# A nanobody against ribosomal protein uL29

The binder covered a mostly helical face of bacterial uL29, a protein of the large ribosomal subunit. Phenylalanine and methionine side chains formed a greasy patch there, bordered by polar groups and many lysines, with a short loop alongside.

Target sequence: MKVKELSELSKEDLEQKEKNLKKQLFELNFQRKMGTVEKPSQFRQCKRDIARIQTIIRERELADERGNKNKK

Starting nanobody (VHH): QVQLVESGGGSVQAGGSLRLSCVASGDTSSISVVGWFRQAPGKEREGVAALYSELDATYYADSVKGRFTVSLDNAKNTVYLQMNSLKPEDTALYYCAALENYDGDDYDLDDFDYWGQGTQVTVSA

Backbone model:
Amino acid sequence: MKVKELSELSKEDLEQKEKNLKKQLFELNFQRKMGTVEKPSQFRQCKRDIARIQTIIRERELADERGNKNKK
Amino acid sequence: QVQLVESGGGSVQAGGSLRLSCVASGDTSSISVVGWFRQAPGKEREGVAALYSELDATYYADSVKGRFTVSLDNAKNTVYLQMNSLKPEDTALYYCAALENYDGDDYDLDDFDYWGQGTQVTVSA
């Protein structure tokens, strides 16, 4: 999912999407350890999307802190 | 130190159902993943189902998808494996296993910390 599409989501939607991606990552990790089939592109994309969401959330938190400090 | 005790195994006809239980005791506060494994005679042990309790994330082997369901009862410190539409190839010794402090690293899945003694499931044609 592209950064622009993620940036349009609310914090609550981003947190839910992150949770769902972490569930998918668990399943992929277990499949790699317990099965004979690897899905390396899905694995990489899942990790990448989690990192993008975490970055967006952190950037919003920093912007909110600056806004609060600059009230008035 | 955690102790795991499986129960609920037995003999059933093909198409039948069983529910396995895994009761955890001791200091379970750090348990993050519980898994069900099985070993048939002459075969290597295989993962059947797993639950990452923090996220309610699940895994099922392809051979059991749609037939088996893993669940957790926190009040009883008990993990269940509901096995429906059983087939003779499901015959095996079933083990419960637990992993502490899983953080998303696949390396953690190499070695579960605690294992039960196993409960036998036999499915006749």
């Amino acid at each position: 999912m592209k950064v622009k599409e993620l940036s349009e989501l609310s914090k609550e939607d981003l947190e839910q999407k992150e949770k769902n991606l972490k569930k998918q990552l668990f399943e992929l990790n277990f499949q790699r350890k317990m099965g004979t089939v690897e899905k390396p592109s899905q694995f990489r994309q899942c990790k990448r999307d989690i990192a993008r969401i975490q970055t967006i959330i952190r950037e919003r938190e920093l912007a909110d802190e600056r806004g609060n400090k600059n009230k008035k | 130190q955690v102790q795991l005790v499986e129960s609920g195994g037995g003999s059933v006809q093909a198409g039948g159902s069983l529910r396995l239980s895994c009761v955890a005791s001791g200091d379970t506060s750090s348990i993050s993943v519980v898994g069900w494994f099985r070993q048939a005679p002459g075969k290597e042990r295989e993962g059947v189902a797993a639950l990452y309790s923090e996220l309610d994330a699940t895994y099922y082997a392809d051979s059991v998808k749609g037939r088996f369901t893993v669940s957790l009862d926190n009040a009883k410190n008990t993990v269940y494996l509901q096995m429906n539409s059983l087939k003779p190839e499901d015959t095996a010794l079933y083990y419960c296993a637990a992993l502490e402090n899983y953080d998303g690293d696949d390396y953690d899945l190499d070695d579960f910390d605690y294992w039960g003694q196993g409960t036998q499931v036999t499915v006749s044609a």

Every structure and every effect on binding described here was computed, and none was measured. Numbering runs sequentially along each chain and follows no antibody scheme.

At the start, the binder's CDR2 lay over target Phe26 and Phe30, while CDR3 met target Asn29, Arg32 and Lys33. A script chose the swaps, making each design from the running best.

## 1. F112V

The computed binding call for F112V was essentially no change. In CDR3, Phe112 had rested against target Phe30, whereas the smaller valine made no lasting contact. That ring contact seemed dispensable in this setting. The starting design remained the running best.

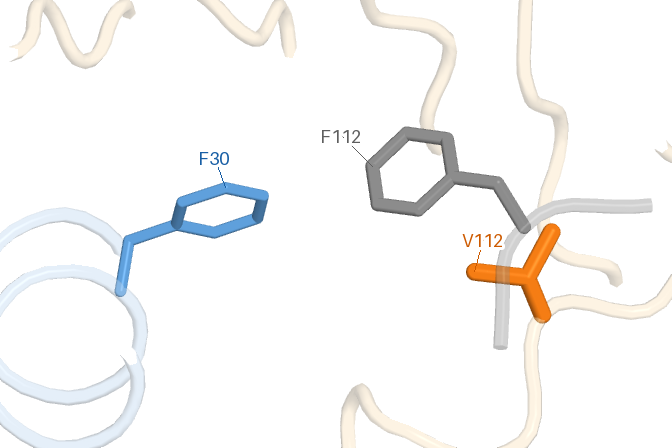
F112V beside target Phe30, with the old side chain in gray, the new one in orange and target residues in blue. Dashes in these pictures mark polar contacts in a single prediction; some don't hold up in repeat predictions, and the text doesn't count them.

## 2. Y107F

For Y107F, the predicted outcome was little change in affinity. CDR3's Tyr107 had only grazed target Lys33. Without the hydroxyl, the ring settled against target Asn29, Phe30 and Met34, but this added packing brought no clear benefit. Tyrosine stayed.

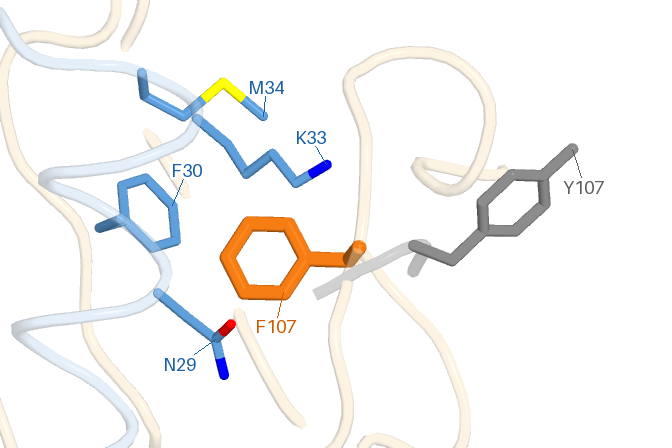
Y107F with target Asn29, Phe30, Lys33 and Met34.

## 3. A57L

In summary, A57L was a predicted setback. Ala57 in CDR2 had sat against target Lys23 and Phe26, and with leucine the binder could not be placed reliably. The space probably suited a methyl group better than a bulky branch. The swap was dropped.

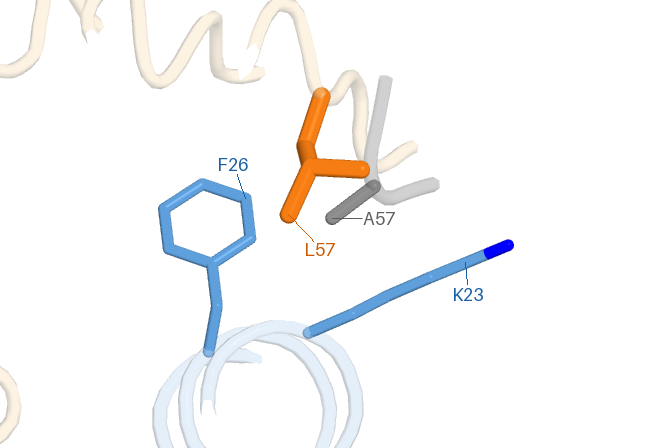
A57L near target Lys23 and Phe26.

## 4. A50R

Against the running best, A50R was predicted to make a poorer binder. CDR2's Ala50 had nestled against target Phe26 and Phe30. Arginine left the binding geometry uncertain, plausibly because a long, charged side chain did not fit that nonpolar spot. Alanine was kept.

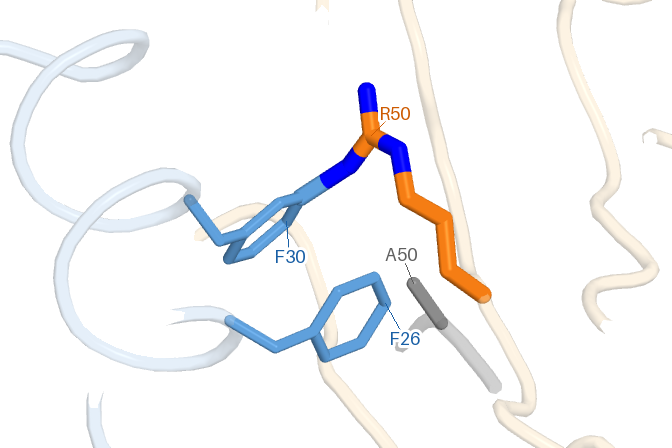
A50R at target Phe26 and Phe30.

## 5. Y102P and F112R

With Y102P and F112R introduced, binding was expected to weaken. In CDR3, Tyr102 had packed against target Phe26 and hydrogen-bonded to Asn29, while Phe112 touched target Phe30. No dependable complex emerged. Proline may have distorted the loop, or arginine may have brought charge too near the greasy patch. Neither was kept.

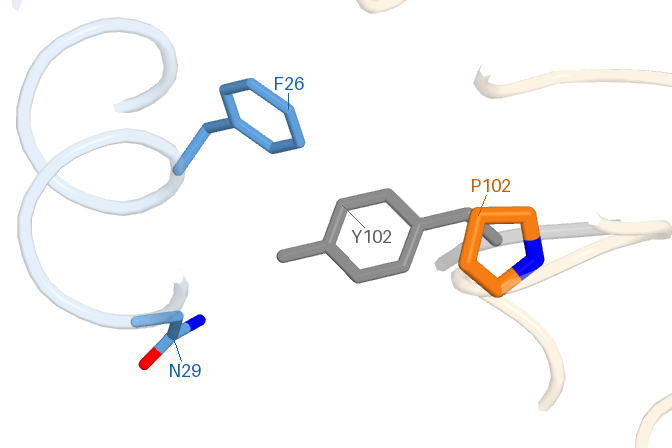
Y102P with target Phe26 and Asn29, the variant laid onto the earlier design's pose.

## 6. Y102L

Y102L likely disfavored complex formation, according to the prediction. Leucine kept a hydrophobic side chain but could offer neither a ring to target Phe26 nor a hydroxyl to Asn29. The binder's placement became doubtful, suggesting that greasiness alone was insufficient. The running best stood.

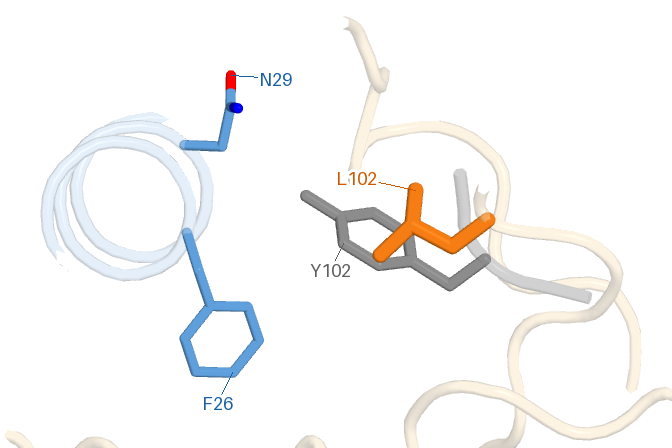
Y102L beside target Phe26 and Asn29.

## 7. L109V and D110K

The computed binding call for L109V with D110K was a large gain. In CDR3, Val109 retained leucine's packing against target Asn29, Phe30 and Lys33 and added a backbone hydrogen bond to Lys33. Asp110's salt bridge to that lysine disappeared, and Lys110 scarcely reached it.

Elsewhere, binder Ala50 picked up target Met34, binder Tyr102 met Phe30, and binder Tyr107 met Arg32. Binder Leu55 lost its backbone hydrogen bond to target Lys23, and binder Asp106 its salt bridge to Arg32. CDR3 may have seated more snugly, though neither swap could be credited alone. Both entered the new running best.

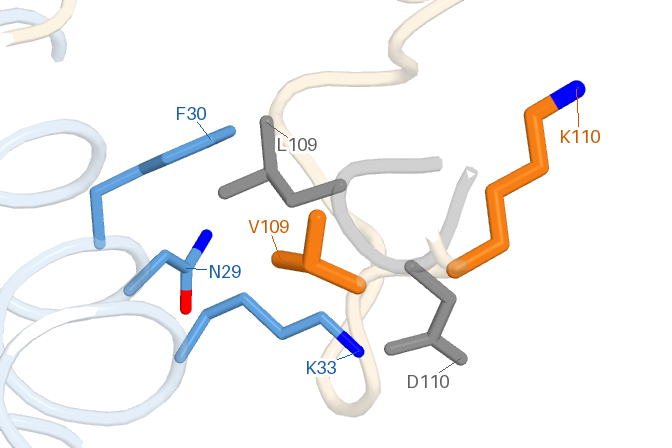
L109V and D110K with target Asn29, Phe30 and Lys33.

## 8. V33L

For V33L, the predicted outcome was a large loss of affinity. Val33 in CDR1 had been touching both target Phe26 and Phe30. Leucine gave no trustworthy arrangement, perhaps because its extra length crowded those rings. Valine stayed.

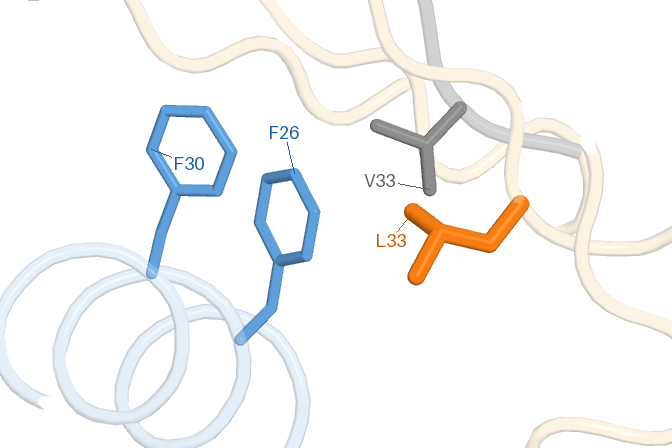
V33L against target Phe26 and Phe30.

## 9. Y52V and L55Y

Taken together, Y52V and L55Y were a major predicted setback. In CDR2, Tyr52 had leaned on target Phe26, and Leu55 on target Lys22. The variant had no convincing docking position. Removing one ring could have cost packing, and adding another could have caused crowding. Both swaps were discarded.

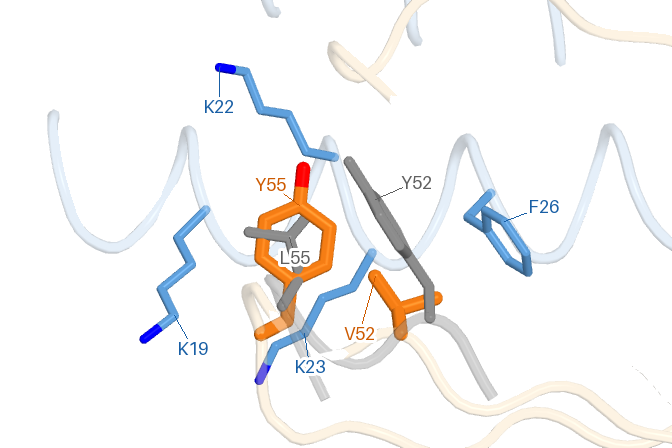
Y52V and L55Y with target Lys19, Lys22, Lys23 and Phe26.

## 10. A57K and D111Y

Against the running best, A57K with D111Y was predicted to make a much poorer binder. Ala57 had fitted against target Lys23 and Phe26, and CDR3's Asp111 now held a salt bridge to target Lys33. The variant's placement was unreliable. Crowding at position 57 would agree with design 3, but charge repulsion or the loss of the acid could also have mattered. Neither swap advanced.

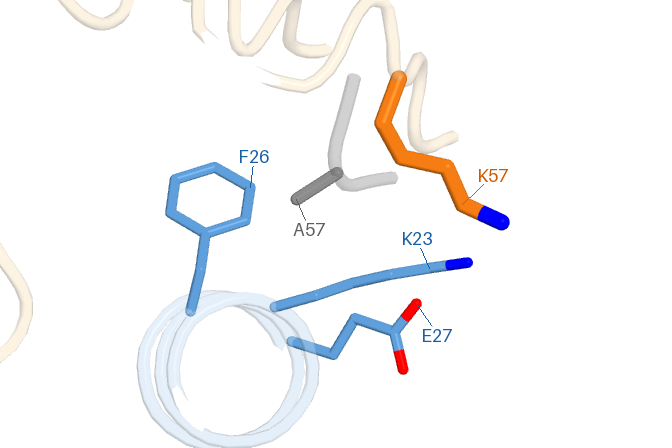
A57K near target Lys23, Phe26 and Glu27.

## 11. G104M

With G104M introduced, binding was expected to improve. Gly104 in CDR3 had only brushed target Leu25 and Asn29. Methionine packed against target Lys22 and Leu25 and made a backbone hydrogen bond to Asn29, which binder Tyr102 now also packed against. The flexible, nonpolar chain apparently covered surface that glycine had left open. This became the running best.

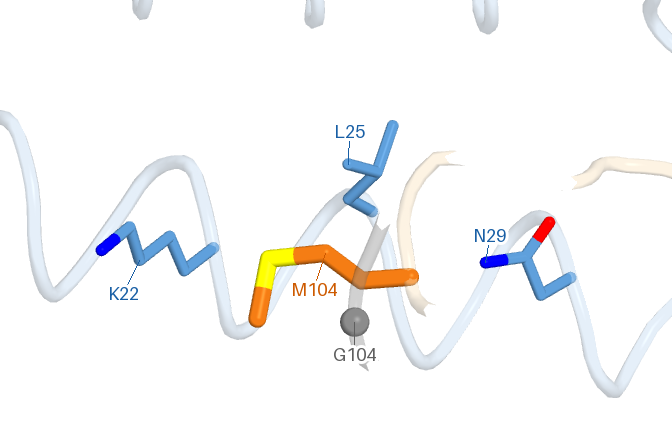
G104M with target Lys22, Leu25 and Asn29.

## 12. T58K and Y107F

T58K with Y107F likely disfavored complex formation strongly, by the prediction. CDR2 position 58 hardly met target Phe26 and Glu27 with either side chain. Tyr107, however, now packed against target Asn29, Arg32, Pro40 and Phe43, with a backbone hydrogen bond to Arg32 and a hydrogen bond to the backbone of Lys39. Phenylalanine packed only against Asn29 and Phe30.

Binder Asp106 gained a salt bridge to target Lys33 and binder Val109 reached Met34, but binder Ala50, Leu99 and Tyr102 all lost some packing. Unlike in design 2, the tyrosine had an anchoring role to lose, although T58K could not be ruled out. Both swaps were dropped.

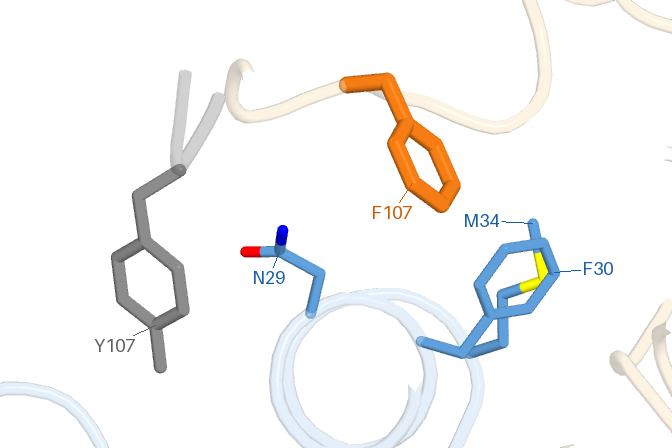
Y107F with target Asn29, Phe30 and Met34, the old binder laid onto the new pose.

## 13. D106V and Y107Q

The computed binding call for D106V with Y107Q was a loss. CDR3 position 106 remained marginal. Gln107 held on to target Arg32 and Phe43 but gave up Asn29, Pro40 and the bond to Lys39. Binder Leu55, Tyr102 and Asp105 also lost packing, against target Lys19, Asn29 and Lys47 respectively. Glutamine seemed only a partial substitute for tyrosine, though valine may have contributed. The running best was unchanged.

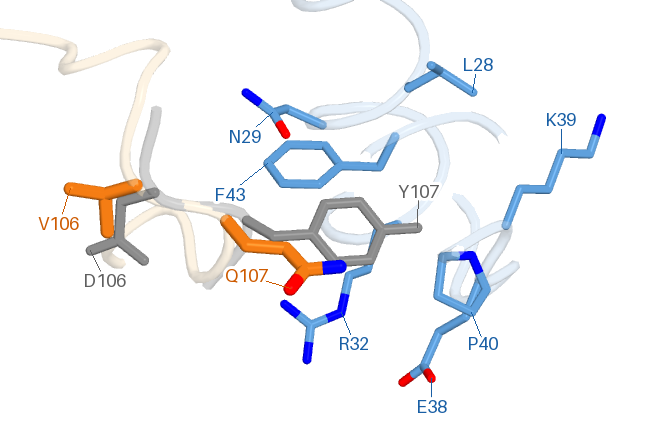
D106V and Y107Q with target Leu28, Asn29, Arg32, Glu38, Lys39, Pro40 and Phe43.

## 14. Y102V

For Y102V, the predicted outcome was a steep loss of affinity. Tyr102 had spanned target Phe26, Asn29 and Phe30 while hydrogen-bonding to Asn29. Valine, like leucine earlier, left the complex poorly defined, again suggesting a need for the ring, the hydroxyl or both. Tyrosine was retained.

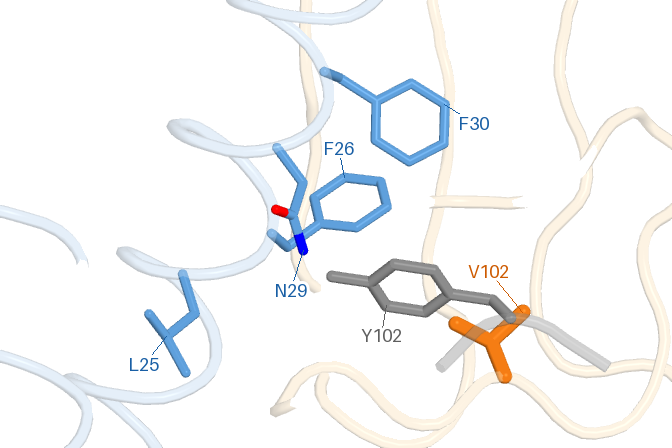
Y102V with target Leu25, Phe26, Asn29 and Phe30.

## 15. Y59S

In summary, Y59S was a severe predicted setback. CDR2's Tyr59 had covered target Phe30, Gln31 and Met34, while serine touched Phe26 and Glu27 instead. Binder Phe37 and Ala50 lost target Met34, and binder Leu99 lost Phe30.

A new backbone hydrogen bond from binder Gly47 to target Lys33, and packing of binder Tyr107 against target Glu38, did not compensate. The large ring appeared to support the surrounding hydrophobic cluster, and the swap was rejected.

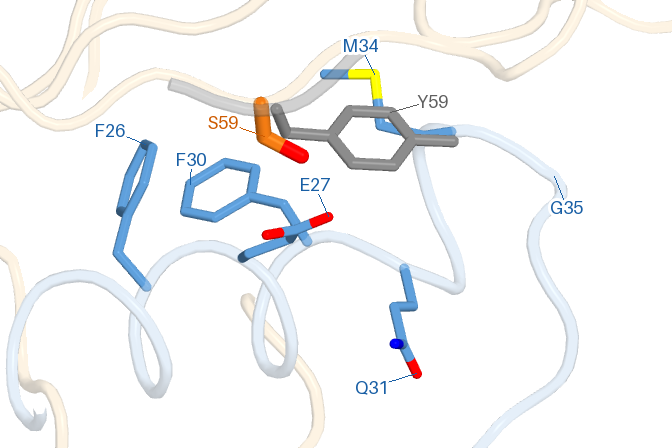
Y59S with target Phe26, Glu27, Phe30, Gln31, Met34 and Gly35.

## 16. L55K and Y107V

Against the running best, L55K with Y107V was predicted to make a far poorer binder. Leu55 had lain against target Lys19 and Lys22, where another lysine might be repelled. Valine lacked the reach and hydroxyl that Tyr107 presented to the target loop. With no credible complex to inspect, the causes could not be separated. Neither swap was kept.

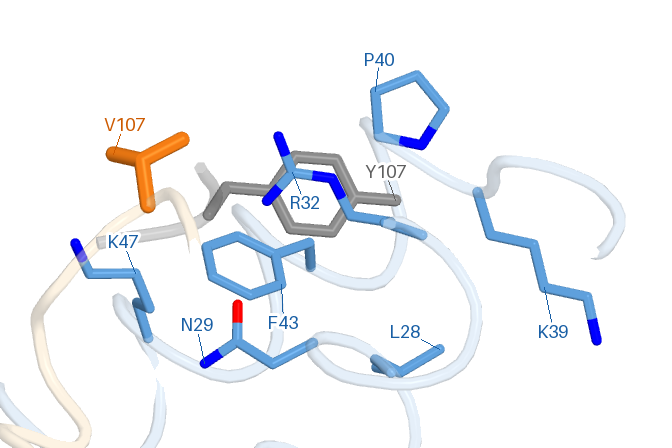
Y107V with target Leu28, Asn29, Arg32, Lys39, Pro40, Phe43 and Lys47.

## 17. Y107F and V109I

With Y107F and V109I introduced, binding was expected to weaken sharply. The binder shifted, and Phe107 lay against target Asn29, Phe30 and Met34 without tyrosine's hydrogen bonds. Ile109 touched only Met34, giving up valine's contacts with target Asn29, Phe30 and Lys33.

Binder Asp106 regained its salt bridge to target Arg32, but binder Ala50 and Tyr59 lost Met34, and binder Leu99 lost Phe30. The missing hydroxyl, the added bulk or both may have unseated CDR3. The pair was dropped.

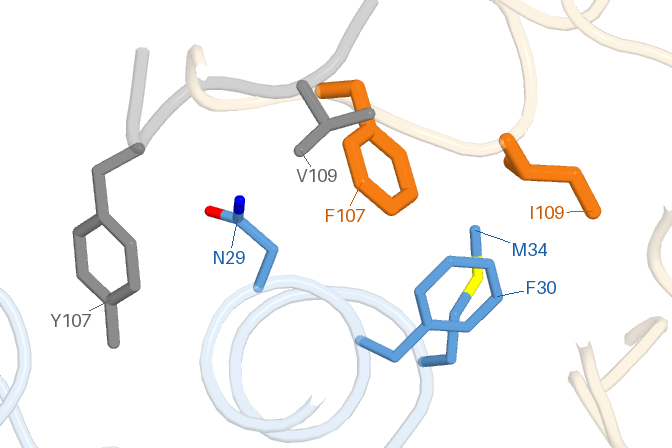
Y107F and V109I with target Asn29, Phe30 and Met34, the old binder laid onto the new pose.

## What the predictions favored

The best overall was design 11, carrying G104M, L109V and D110K. It had a confidently modelled interface and was predicted to bind far better than the start.

Final sequence: QVQLVESGGGSVQAGGSLRLSCVASGDTSSISVVGWFRQAPGKEREGVAALYSELDATYYADSVKGRFTVSLDNAKNTVYLQMNSLKPEDTALYYCAALENYDMDDYDVKDFDYWGQGTQVTVSA

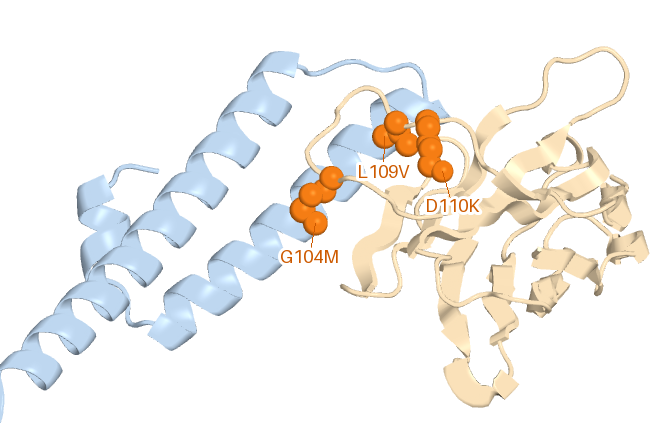
The final complex, with the target in pale blue, the binder in pale orange and side chains that differ from the start as orange spheres.

The predictions favored close nonpolar packing around target Phe26, Phe30 and Met34. On the binder, that meant small side chains at Val33, Ala50 and Ala57 and rings at Tyr59 and Tyr102, the latter also hydrogen-bonding to target Asn29. Binder Tyr52 and Leu55 added packing, but were never changed singly.

Around that core, the predictions favored binder Met104 against target Lys22 and Leu25, and compact Val109 paired with Lys110. In that setting, binder Tyr107 appeared to anchor CDR3 beside the target loop, while binder Asp108 and Asp111 formed salt bridges with target Arg32 and Lys33.

The changes to avoid, by these predictions, were added bulk at binder positions 33, 50 and 57, loss of the tyrosine at 59 or 102, and probably any replacement of Tyr107 once it had engaged the target loop.